Researcher: This site asks a binder to cover exposed hydrophobic side chains on a helix while hydrogen bonding to a neighbouring strand edge, with charged residues all around. The target is the sensor protein KdpD from unclassified Bacillota.

Target sequence: MKNNISPASMQNHAHAQHIVMVCVTRQRTCARLIEAGEKTAAERGLPLHVVHAVKTGENFLGNELDGEALEYLFTAAQLVGGDLAVLRADDVEAALVDYAHAHDASVIVLGASPTGEGESFVMRMQRRLPHVKLEII

Starting 70-residue minibinder: SDELIKEFIRLLQRYLEALEESGDPEVRVVIPFAPDSPDEDADGLKVVNGNVDEELVEELRDLLRRIRSQ

Predicted structure:
């Protein structure tokens, strides 16, 4: 019952309801995260979704110029052939969990956070998404 | 082309601002680029909102179709 799927079945995409999500937060780390997500998606034969979620009232990618941030995200996702999801919510963690459920995410690629809050975030996400693999870059 | 992408982004910003002003601060916009997207509605912007500016959304979809056909 292990990962012994026939190559033809994987190449058909007939069962490609699952996705790989890469969650990007700041423009400076996007390229590294998206590259990791692209590799994981290719290895699994799954679509890639580049997901950027911000709290209501905050700028996209921490950039005062939202147009620049949106253009960057658009072209970055386009370059790797992944879907782009832009989310705004009061509870960003809930929005990411809801997105993962709605698209049957099997892997979520995340950046290493600064000290403290990063570990708590990963642990909370694992508890909410027990069947999803979290890859920390 | 870059010109179509810039026009799309300008219009997307207007759309996102309109959603906030309509009292729906939570936003979910999905822009499909993957050619094998399992959702056959891949031609269109996907939004979570029942009260959207249909003219603006259709204009965004038209731009996205033109960008993809390059």
């Amino acid at each position: 019952m292990k990962n012994n799927i026939s190559p033809a079945s994987m190449q058909n995409h007939a069962h490609a309801q699952h996705i790989v999500m890469v969650c990007v937060t700041r423009q400076r780390t996007c390229a590294r995260l998206i590259e990791a997500g692209e590799k994981t998606a290719a290895e699994r034969g799954l679509p890639l979704h580049v997901v950027h979620a911000v709290k209501t009232g905050e700028n996209f990618l921490g950039n005062e110029l939202d147009g620049e941030a949106l253009e960057y995200l658009f072209t970055a996702a386009q370059l790797v052939g992944g879907d782009l999801a832009v989310l705004r919510a009061d509870d960003v963690e809930a929005a990411l969990v809801d997105y993962a459920h709605a698209h049957d995410a099997s892997v979520i690629v995340l950046g290493a956070s600064p000290t403290g809050e990063g570990e708590s975030f990963v642990m909370r996400m694992q508890r909410r998404l027990p069947h999803v693999k979290l890859e920390i870059i | 082309s870059d010109e179509l992408i810039k026009e799309f982004i300008r219009l997307l910003q207007r759309y996102l601002e309109a959603l906030e002003e309509s009292g729906d601060p939570e936003v979910r916009v999905v822009i499909p680029f993957a050619p094998d997207s399992p959702d056959e509605d891949a031609d269109g912007l996907k939004v979570v909102n029942g009260n959207v500016d249909e003219e603006l959304v259709e204009e965004l979809r038209d731009l996205l179709r033109r960008i993809r056909s390059q």

Modeller: The binder's first helix lies against target L70, E71 and F74, and its strand pairs with target L84, V86 and R88. All structures and outcomes here come from prediction, with no experiment behind them. Each mutant builds on the baseline, the best design so far.

Researcher: Could I to F at position 9, R to S at 28 and S to R at 37 cost the binder some grip?

Modeller: Yes, the predicted grip loosens greatly. In the helix, F9 loses target G67, and in the strand, short S28 gives up packing against target L87 and Y99. A new salt bridge from R37 to target D83 apparently cannot compensate.

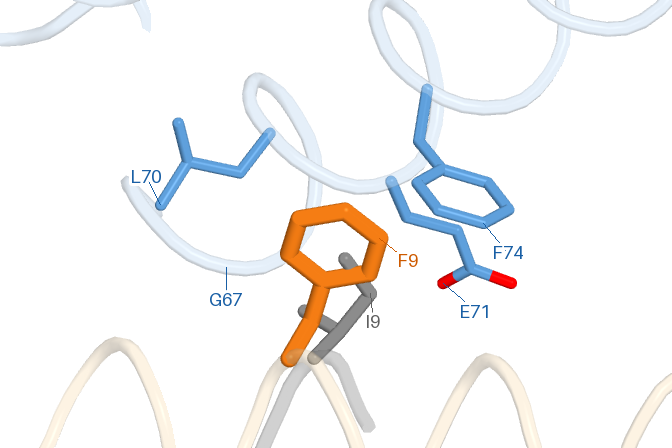
I to F at position 9 beside target G67, L70, E71 and F74, with the old side chain gray, the new orange and target residues blue. The close-ups each come from a single predicted structure, whose polar contacts are dashed; a bond that most other predictions lack is treated as absent in the text.

Researcher: Where does the mutant with I to T at position 9 and V to W at 27 land?

Modeller: Below the baseline in predicted binding. W27 adds contacts with target F60 and V86, but the smaller, polar T9 leaves target G67 and L70, perhaps covering that helix less well.

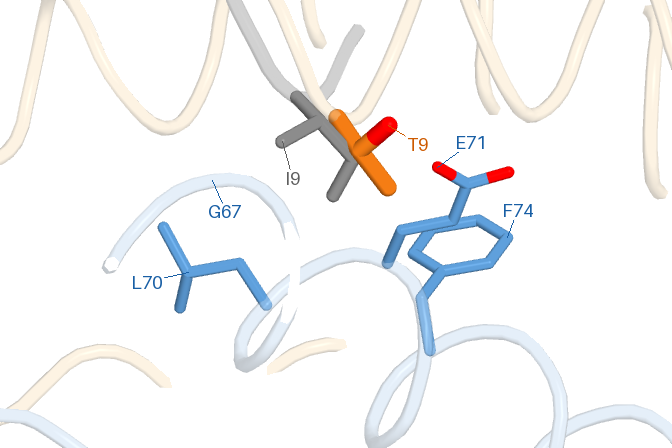
I to T at position 9, with target G67, L70, E71 and F74.

Researcher: What is expected of F to M at position 8 and D to Y at 36?

Modeller: Binding is likely much impaired. M8 still meets target F74, but binder L64 no longer does, and loop position 36 makes no lasting contact either way. Losing an aromatic partner for F74 may matter.

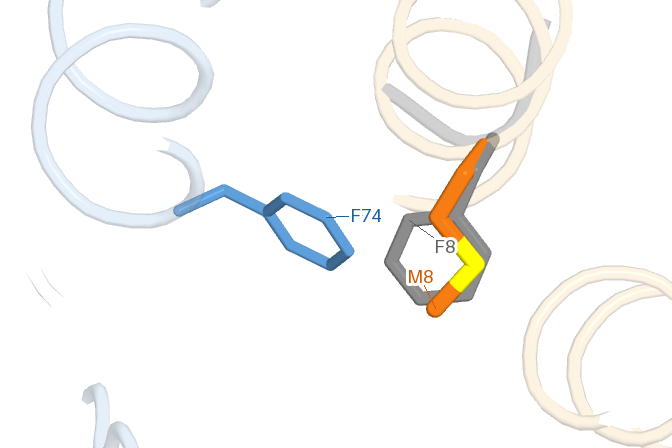
F to M at position 8, with target F74.

Researcher: Tighter or looser after L to V at position 11, Q to L at 13 and V to I at 30?

Modeller: Tighter, by prediction, and all three swaps enter the baseline. L13 trades target G67 for D66 and L70, while the longer I30 rests on target Y99, which valine only grazes. Position 11 stays off the interface. Added hydrophobic packing is a plausible cause, though no swap is isolated.

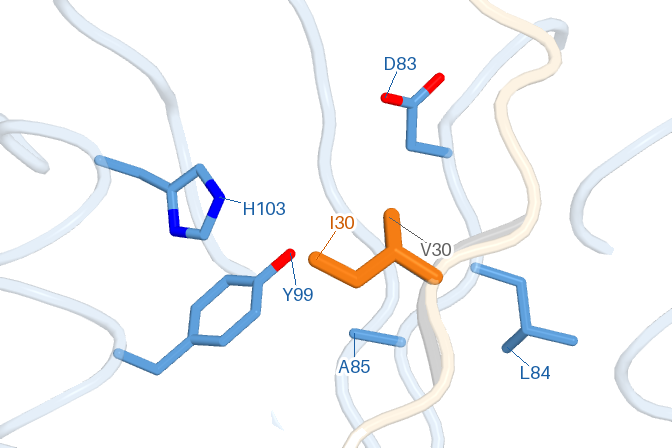
V to I at position 30, with target L84, A85 and Y99.

Researcher: Could I to M at position 5, P to E at 25 and A to L at 34 weaken the hold?

Modeller: Yes, the modelled hold weakens. M5 keeps target F74 but loses T75. In the loops, E25 loses proline's packing on target T56 and backbone hydrogen bond to R88, and L34 loses the backbone bond to target D83.

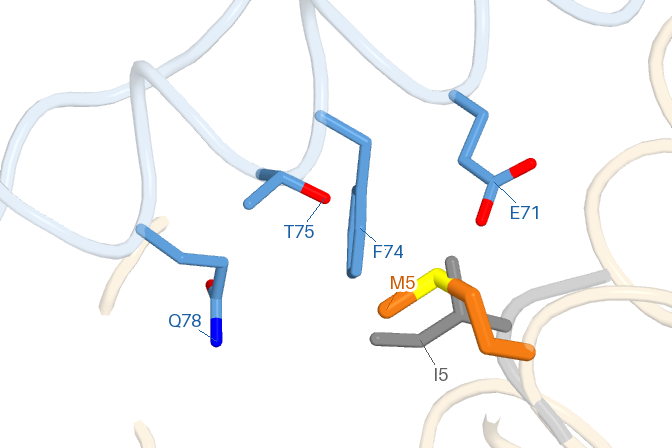
I to M at position 5, with target F74 and T75.

Researcher: Where do K to R at position 6 and P to G at 32 leave the design?

Modeller: On par in the predictions, so the baseline stays. Arginine keeps the positive charge and the salt bridge to target E71, and position 32 only brushes target D83 either way.

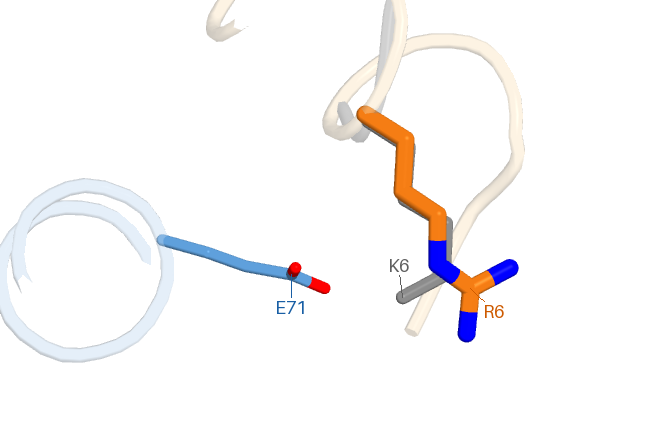
K to R at position 6, with target E71.

Researcher: What is the forecast for L to F at position 12, L to Y at 16 and E to F at 26?

Modeller: Likely weaker binding. The rings add target V86, side-chain packing on R88, and A95, respectively. However, position 16 loses its backbone bond to R88, and binder I5, I9 and P25 each lose packing, suggesting that the bulk disturbs the wider fit.

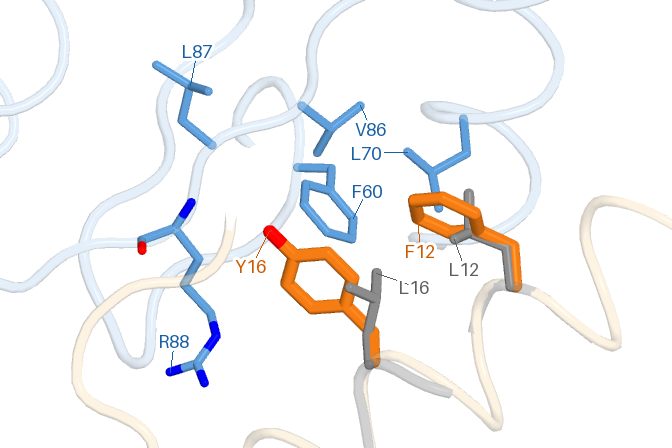
L to Y at position 16 and L to F at 12, with target F60, L70, V86 and R88.

Researcher: Tighter or looser with F to N at position 8 and L to F at 16?

Modeller: Much looser, as computed. Small, polar N8 abandons target F74, as does binder I9. F16 spreads onto target V86 and R88 but loses the backbone bond to R88. Uncovering F74 probably contributes.

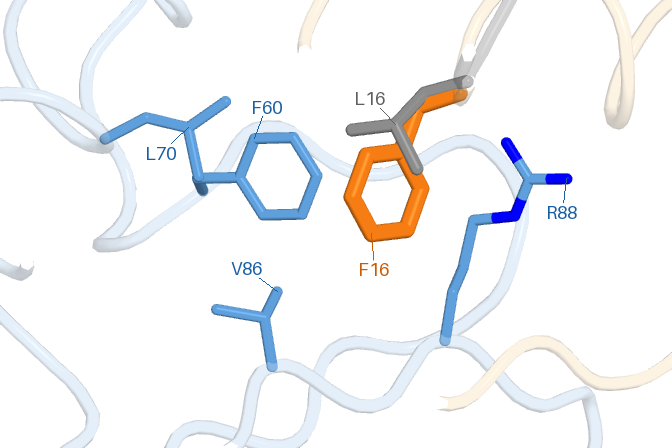
L to F at position 16, with target F60, V86 and R88.

Researcher: Could L to H at position 16 and E to Y at 26 cost some grip?

Modeller: Yes, the predicted grip loosens. H16 keeps target F60 without the backbone bond to R88, and Y26 moves from target A89 to A95. Neighbouring binder P25 and V27 also lose packing, so that loop may sit less snugly.

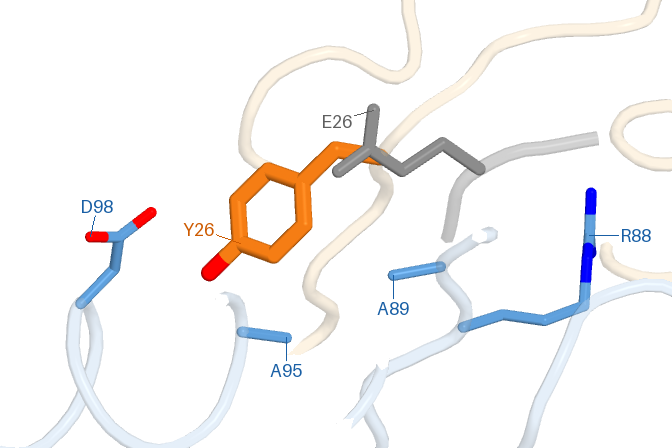
E to Y at position 26, with target A89 and A95.

Researcher: Where does I to L at position 9 with E to W at 20 land?

Modeller: Far below the baseline in modelled binding. Leucine branches differently from isoleucine and misses target G67. Neutral W20 lies against target R88 but cannot replace glutamate's salt bridge. Either loss could be responsible.

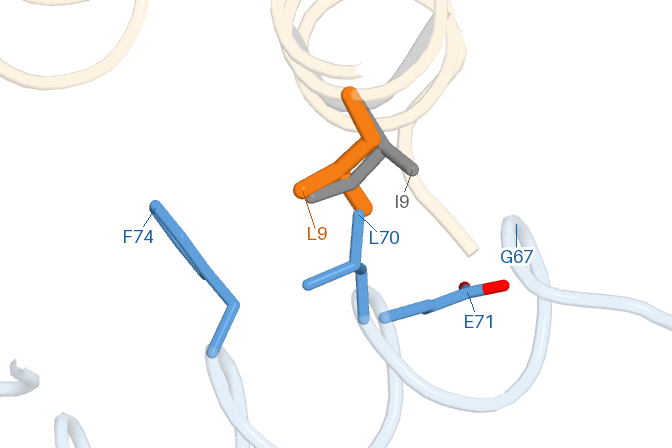
I to L at position 9, with target G67, L70, E71 and F74.

Researcher: What is expected from I to L at position 5, F to R at 8 and I to M at 9?

Modeller: Binding is likely severely impaired. All three original residues touch target F74, but the mutant has no reliable placement, so new contacts cannot explain the result. Putting a charge in that hydrophobic cluster may be costly.

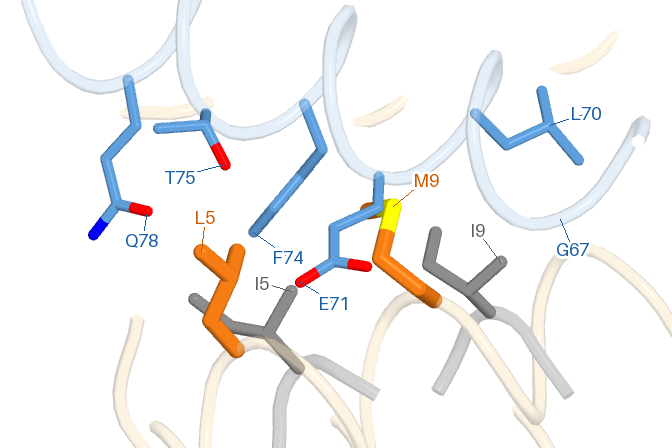
I to M at position 9 and I to L at 5, with target L70, F74 and T75.

Researcher: Tighter or looser after L to I at position 16, P to G at 25 and A to V at 34?

Modeller: Neither, really, in the prediction, and the baseline stands. I16 keeps target F60 and adds L70, while these positions lose their backbone bonds to target R88 and D83. Those bonds may be dispensable, or the new packing may offset them.

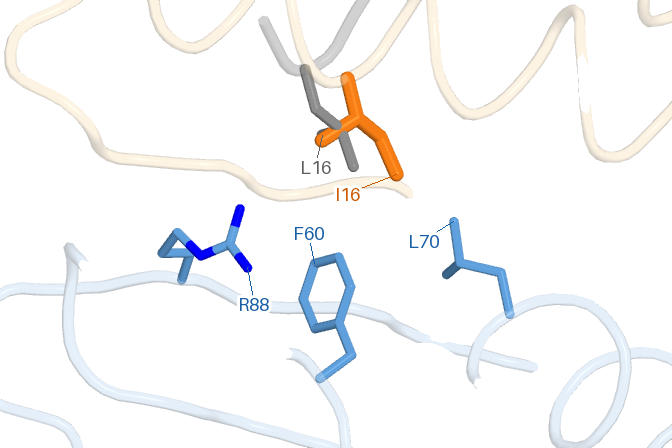
L to I at position 16, with target F60, L70 and R88.

Researcher: Could I to V at position 9, I to T at 30 and I to L at 31 loosen the hold?

Modeller: Yes, it is predicted to loosen. Shorter V9 loses target F74, and polar T30 only skims target Y99. L31 preserves its packing and strand pairing, which points tentatively to the other two swaps.

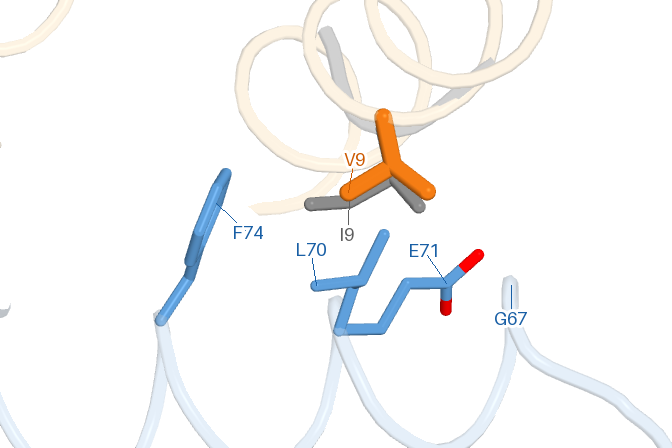
I to V at position 9, with target G67, L70, E71 and F74.

Researcher: Where does the mutant with I to F at position 31, P to A at 32 and P to N at 38 stand?

Modeller: Far below the baseline in computed binding. F31 reaches target V86 but loses the backbone bond to L84, perhaps because the ring crowds the paired strands. Positions 32 and 38 make little or no contact either way, though removing prolines may slacken the loop.

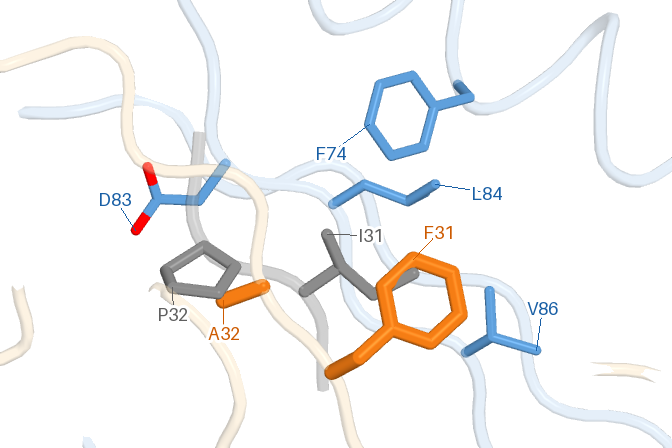
I to F at position 31 and P to A at 32, with target F74, D83, L84 and V86 and the old binder overlaid on the new pose.

Researcher: What is the forecast for I to E at position 5 and E to A at 26?

Modeller: Likely impaired binding. E5 loses target T75 and sets a charge against F74, probably a poor match. Little A26 scarcely reaches target A89, where glutamate packs.

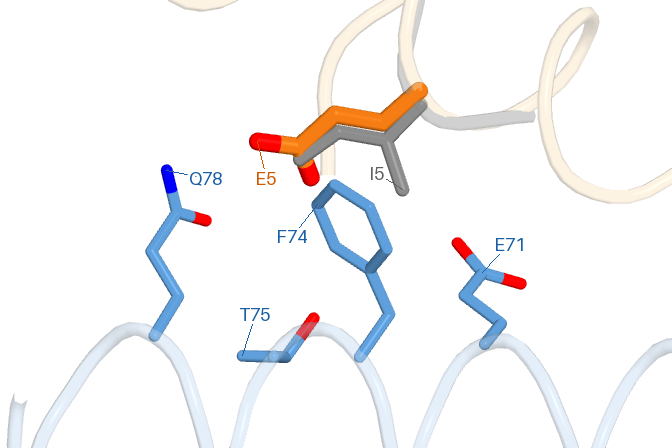
I to E at position 5, with target E71, F74 and T75.

Researcher: Tighter or looser after D to E at position 39 and L to M at 60?

Modeller: Tighter, as modelled, and both swaps join the baseline. In the loop, E39 hydrogen bonds to target H103, where aspartate has no steady partner. Its extra carbon plausibly supplies the reach. Binder position 60 stays off the interface, but an indirect contribution remains possible.

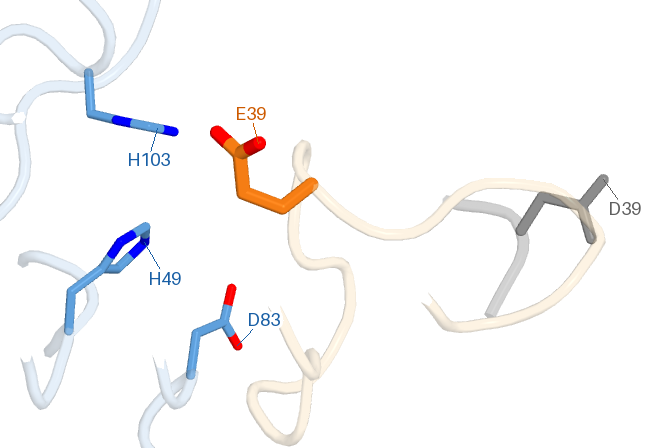
D to E at position 39, with target H49, D83 and H103 and the old binder overlaid on the new pose.

Researcher: Could E to K at both positions 20 and 26 cost some grip?

Modeller: Yes, the expected grip loosens. K20 forfeits the salt bridge to target R88 and probably repels it. K26 removes a like-charge pairing with target D90, but loses the bond to its backbone and the packing on A89.

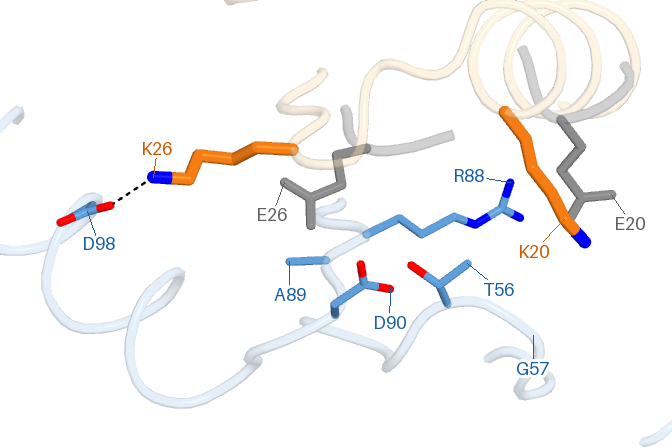
E to K at positions 20 and 26, with target T56, R88, A89 and D90.

Researcher: Which design comes out best overall?

Modeller: The one carrying V11, L13, I30, E39 and M60, which is predicted to bind far better than the start.

Its sequence: SDELIKEFIRVLLRYLEALEESGDPEVRVIIPFAPDSPEEDADGLKVVNGNVDEELVEEMRDLLRRIRSQ

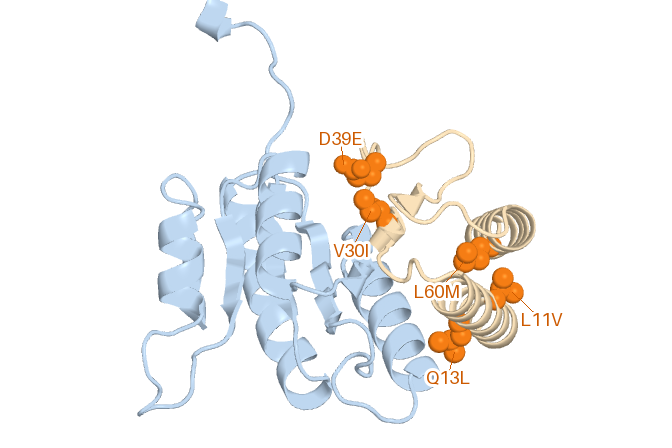
The final complex, with the target pale blue, the binder pale orange and side chains that differ from the start as orange spheres.

Researcher: What does this target want from a binder?

Modeller: The predictions favor hydrophobic cover for target F74 from binder I5, F8, I9, I31 and F33, with strand pairing through binder positions 27, 29 and 31. They favor aliphatic side chains at 13, 16 and 30, against target L70, F60 and Y99 respectively, and the long R28 against target L87 and Y99. Around the edge, they prefer a positive residue at 6 for target E71, and glutamates at 20 and 39 for target R88 and H103.

Since the swaps come in groups, advice on single positions is an inference. Still, the predictions argue against replacing binder F8 or I9, putting polar residues in the hydrophobic patch, placing rings at 16 or 31, or removing the negative charge at 20.